A strand tryptophan, grouped with leucines and an arginine, was the most distinctive residue at this site on a pyridoxamine 5'-phosphate oxidase family protein from Iamia. The binder was a 92-residue miniprotein. All structures and binding effects here, however plausible, were computed rather than measured.

Target: MDARDTTLDRLGLEVLSPQECWDLLAAAPVGRLAFVDGGAPMVLPVTHRVVGRRVVFRSPAGGKLSAAVVAAPVAFEVDEWDADGRTGWSVVARGVAESSPDDVAALEGLGLDPWLDEARRATWVQVRVDEVTGRRLGPAGA

Starting binder: SAAPRWAILTLDFRVNVRRFDRFEFIRRLARLKSRGPEGSVPPIVLRPASSRPGGGRALIRVELLINAGSPEVLRFAAQLEADLRELVRDYQ

Initially, binder F23 rested against target W89, L16, L24 and R136, while binder R22, R27 and E63 formed salt bridges with target E80, E20 and R49, respectively.

## Mutant 1: R22V and R27Y

Relative to the starting binder, R22V with R27Y lowered predicted affinity. On the binder's first helix, R22 had hydrogen-bonded to the target's A27 backbone besides pairing with E80. Neither replacement could keep its position's salt bridge, a possible explanation, but the mutant could not be placed reliably. Both substitutions were dropped.

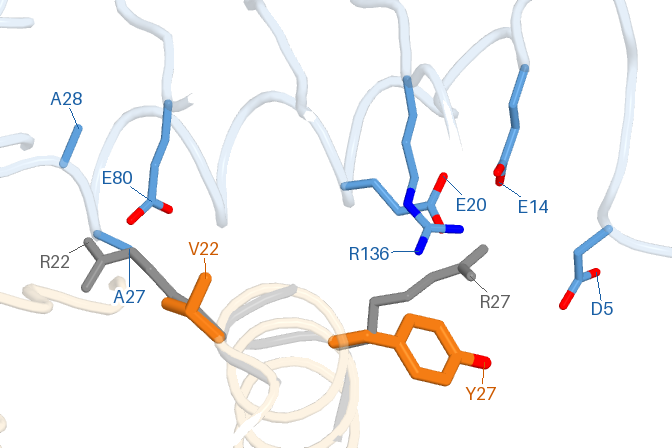
R22V and R27Y overlaid on the earlier pose near target E20, A27 and E80, with old side chains gray, new ones orange and target residues blue. These views use one predicted model apiece and draw its polar contacts as dashes; the text counts only contacts that most of the models share.

## Mutant 2: I44Q

The predicted effect of I44Q on affinity was beneficial. This second-strand position had made a backbone hydrogen bond with target A27. In a shifted pose, glutamine lay against target R49 and hydrogen-bonded to it and the H48 backbone, something isoleucine's side chain cannot do. This became the current lead.

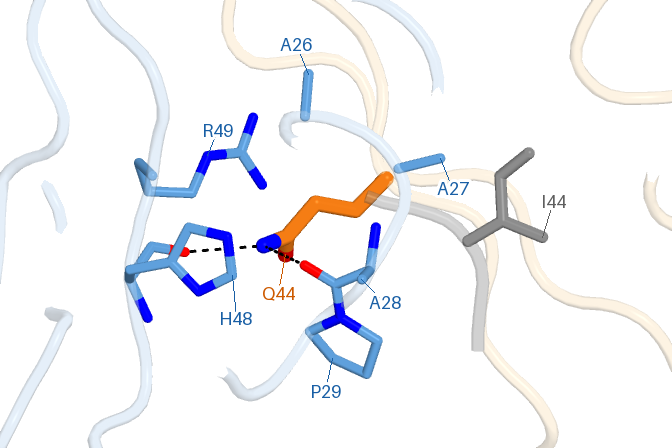
I44Q beside target A27, H48 and R49.

## Mutant 3: A30S and K33R

With A30S and K33R, the complex was expected to be more stable. Both helix positions engaged target D23: serine added a hydrogen bond to alanine's contact, and arginine formed a salt bridge where lysine had no lasting partner. Binder R27 also reached target E14. Both substitutions were kept, their shares of the gain unknown.

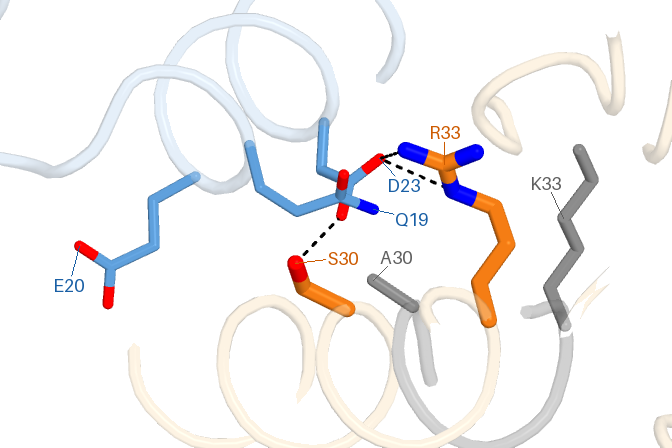
A30S and K33R near target Q19, E20 and D23.

## Mutant 4: W6M and E24D

Against the current lead, W6M with E24D reduced predicted affinity. The binder's first-strand tryptophan had covered target V51 and L107, whereas methionine found no stable contact. Binder position 24 was unengaged either way, so lost hydrophobic contact seemed the likelier cause. Neither was retained.

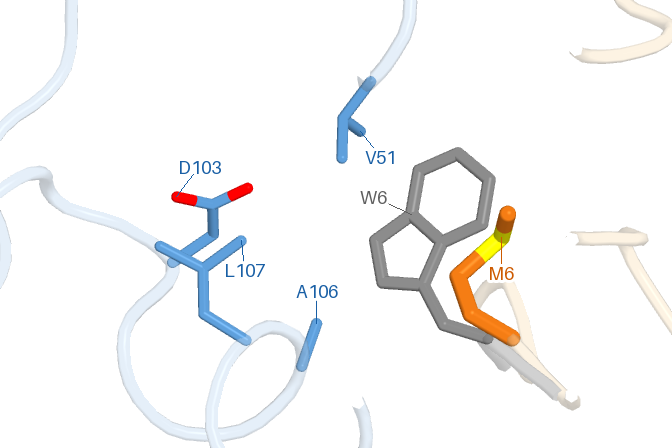
W6M near target V51 and L107.

## Mutant 5: I8S and S34A

The computed effect of I8S with S34A was detrimental to binding. Small, polar serine lost the contact that binder I8 had made with target L110. Binder position 34 only grazed target Q19 before and after, which pointed toward the strand substitution. The lead stood.

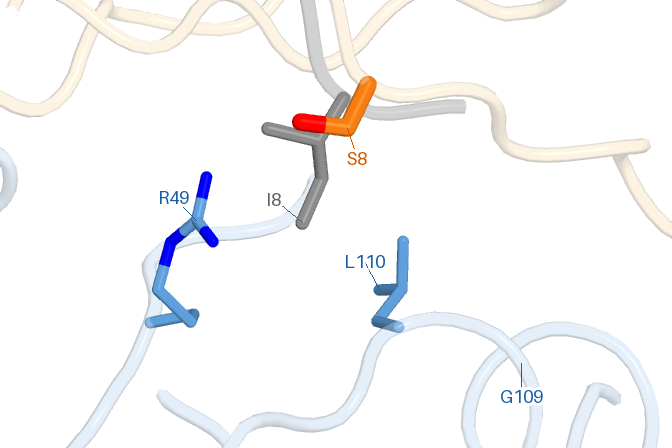
I8S near target L110.

## Mutant 6: F23L and R33A

Given F23L and R33A, the modelled complex was much less stable. Of the target residues around the phenylalanine ring, leucine reached only L24, and alanine gave up the bridge to target D23. The pose moved, also separating binder I8 from target L110. Either substitution could have been responsible, and both were discarded.

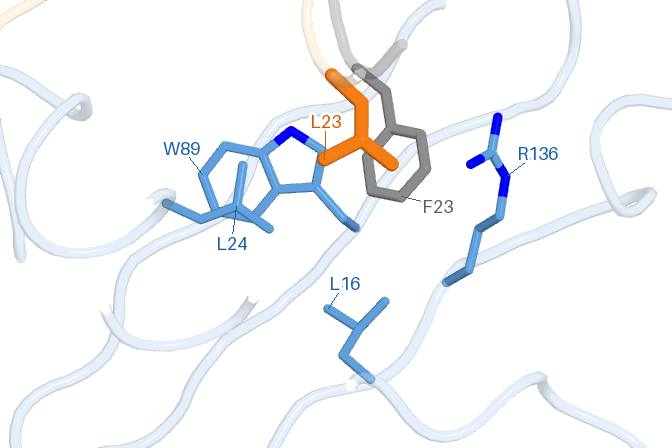
F23L among target L16, L24, W89 and R136.

## Mutant 7: L46F and P48L

Compared with the current lead, L46F with P48L raised predicted affinity. Neither second-strand position had held a steady contact. In a new pose, phenylalanine lay against target R49, L110 and L112, and leucine met target A27. The added hydrophobic contact apparently outweighed losses including binder E63's bridge to target R49. Both were carried forward.

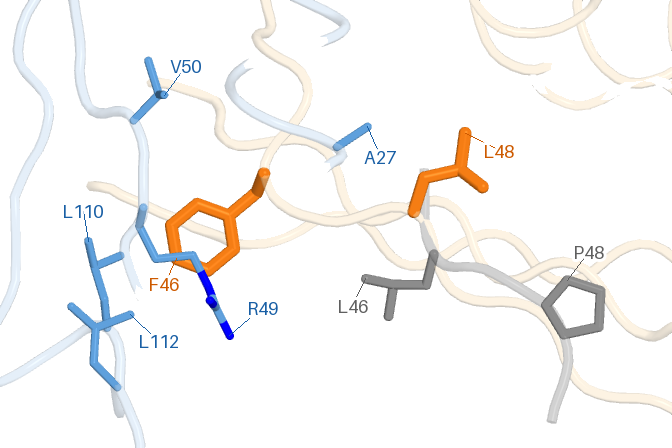
L46F and P48L near target A27, R49, L110 and L112, with the old binder overlaid on the new pose.

## Mutant 8: I60V

No real effect on affinity was expected from I60V. Neither side chain at this third-strand position engaged the target, consistent with the loss of a methyl group mattering little. The lead kept isoleucine.

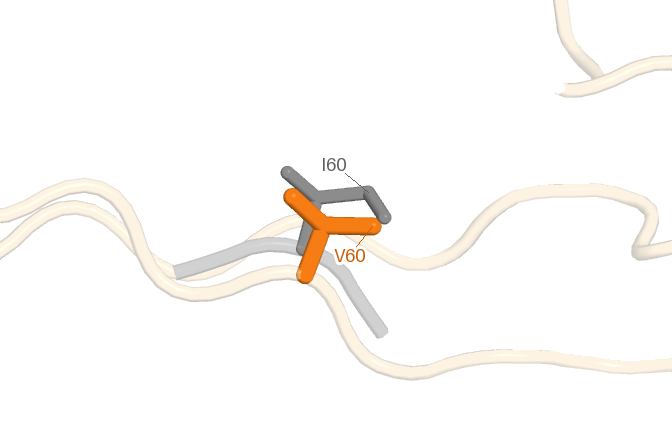
I60V, with no target residue close enough to draw.

## Mutant 9: R22K and V45L

Once the binder acquired R22K and V45L, the predicted complex was more stable. Lysine kept the bridge to target E80 but lost arginine's hydrogen bond to the A27 backbone. Leucine touched the same target helix residues as valine, D23, A26 and A27, perhaps more snugly, though the contacts did not explain the gain. This became the current lead.

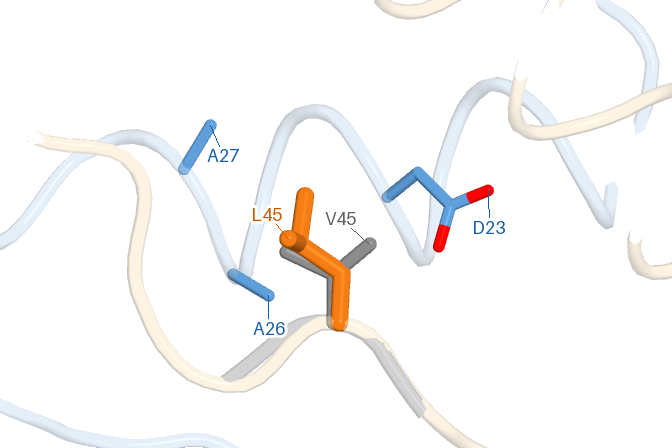
V45L against target D23, A26 and A27.

## Mutant 10: F46W and R47W

From that baseline, F46W with R47W sharply lowered predicted affinity. Binder W46 kept target R49 and L112 and added V50 and V51, while W47 traded proximity to the like-charged R49 for contact with target A27. However, binder L48 lost target A27 and binder L65 lost target L110, suggesting that the bulky rings disturbed their neighbors. Both were rejected.

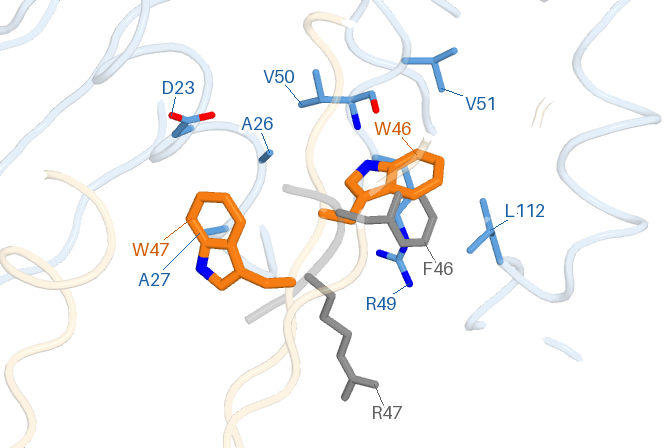
F46W and R47W near target A27, R49, V50, V51 and L112.

## Mutant 11: R27Q and L45H

The predicted effect of R27Q with L45H was strongly detrimental. Neutral glutamine still touched target E20 but lost the bridges to E14 and E20. In a shifted pose, histidine left the target helix for R49, V50 and V51, hydrogen-bonding to the V50 backbone. These contacts apparently could not replace the old ones, and the lead stood.

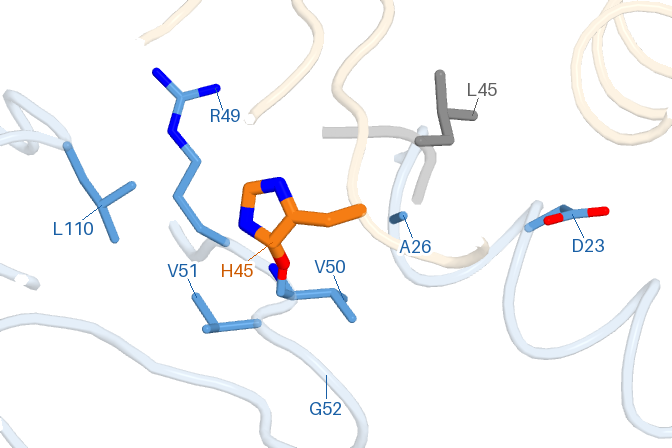
L45H near target D23, A26, R49, V50 and V51.

## Mutant 12: E24D

With E24D alone, the complex was expected to be less stable. By now binder E24 formed a salt bridge with target R136, and aspartate, a methylene shorter, seemingly could not reach. Binder Q44 also lost its latest partner, target G52, and binder L48 lost target A27. Glutamate stayed.

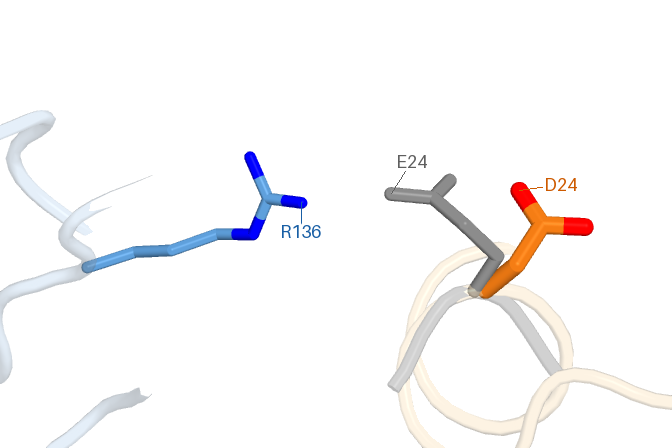
E24D beside target R136.

## Mutant 13: I26L

Relative to the current lead, I26L greatly reduced predicted affinity. Isoleucine on the binder helix had nestled against target D23 and L24, whereas leucine touched A27 instead. Since these residues are isomers, the position of the branch probably mattered more than hydrophobicity. Isoleucine stayed.

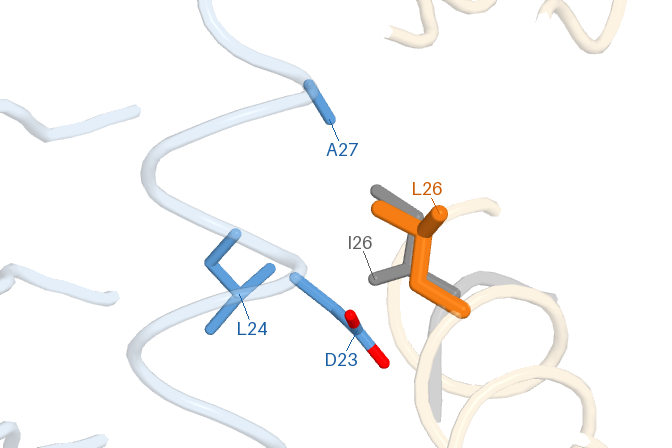
I26L near target D23, L24 and A27.

## Mutant 14: L45A

The modelled effect of L45A on affinity was severely detrimental. Alanine lost leucine's contacts with target D23, A26 and A27, and binder F46 and L48 came away from their partners too. Leucine therefore seemed to anchor this strand, and it was retained.

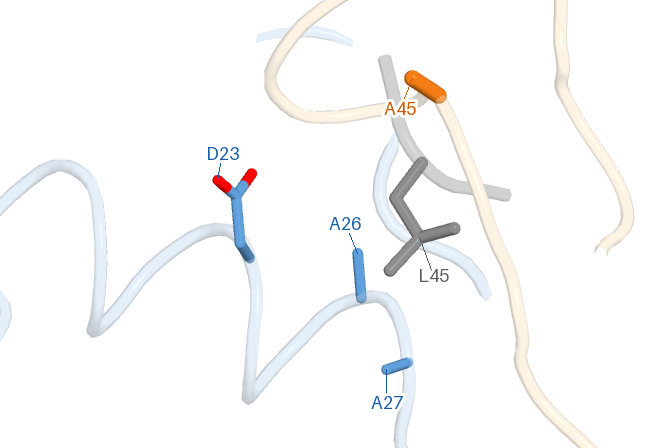
L45A facing target D23, A26 and A27.

## Mutant 15: R47M and L65F

Given R47M and L65F, the predicted complex was far less stable. Methionine removed a positive charge near target R49 but made no lasting contact. On the third strand, phenylalanine kept target L110 but lost V51, perhaps fitting less well than leucine. The pose shifted, moving binder Q44 from target G52 to R49. Neither substitution was kept.

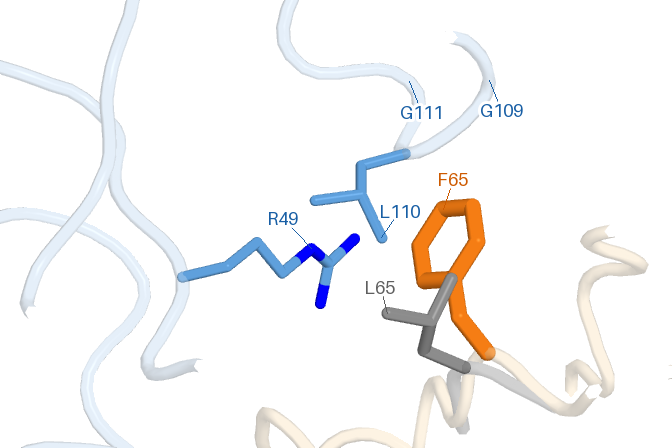
L65F near target R49 and L110, with the old binder overlaid on the new pose.

## Mutant 16: K22R and R47Q

Against the current lead, K22R with R47Q markedly lowered predicted affinity. Binder R22 held target E80 and regained the A27 backbone hydrogen bond, while Q47 found no partner. The pose shifted, costing binder Q44 its hold on target G52 and binder L45 its contact with target D23. Both were dropped. Every replacement of binder R47 fared badly despite removing an apparent repulsion, but none was tested alone.

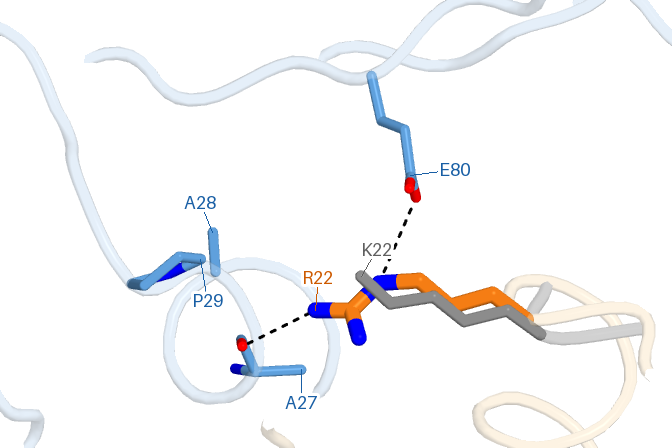
K22R near target A27 and E80.

## The resulting design

Mutant 9 was the best overall, carrying R22K, A30S, K33R, I44Q, V45L, L46F and P48L. Its interface was modelled with confidence, and it was predicted to bind far better than the starting design.

Final binder: SAAPRWAILTLDFRVNVRRFDKFEFIRRLSRLRSRGPEGSVPPQLFRLASSRPGGGRALIRVELLINAGSPEVLRFAAQLEADLRELVRDYQ

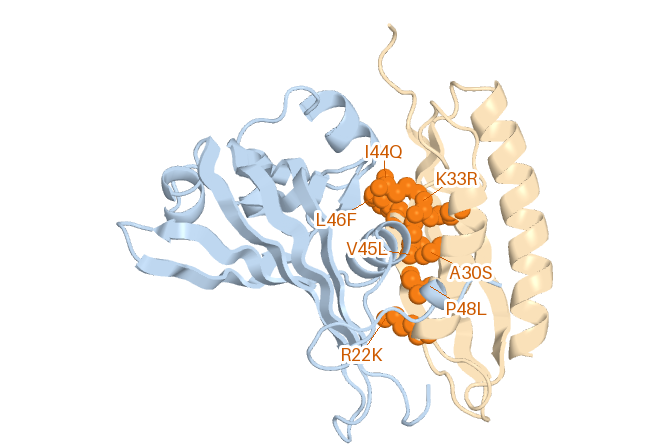
The whole final complex, with the target pale blue, the binder pale orange and side chains that differ from the start as orange spheres.

The predictions favored closely fitted hydrophobic contacts. The clearest evidence, from single substitutions, supported binder I26 against target D23 and L24, and binder L45 against target D23, A26 and A27. Paired substitutions suggested keeping aromatic binder F23 by target W89, F46 by target R49 and L112, and L48 by target A27, with binder W6, I8 and L65 covering the target's V51 and L110 patch.

Around these, the models preferred polar groups with enough reach: binder E24 for target R136, Q44 for the target backbone, K22 for target E80, R27 for target E14 and E20, and S30 and R33 for target D23. They argued against shortening the hydrophobic anchors, neutralizing salt bridges, enlarging the strand residues indiscriminately or replacing binder R47 on charge grounds alone.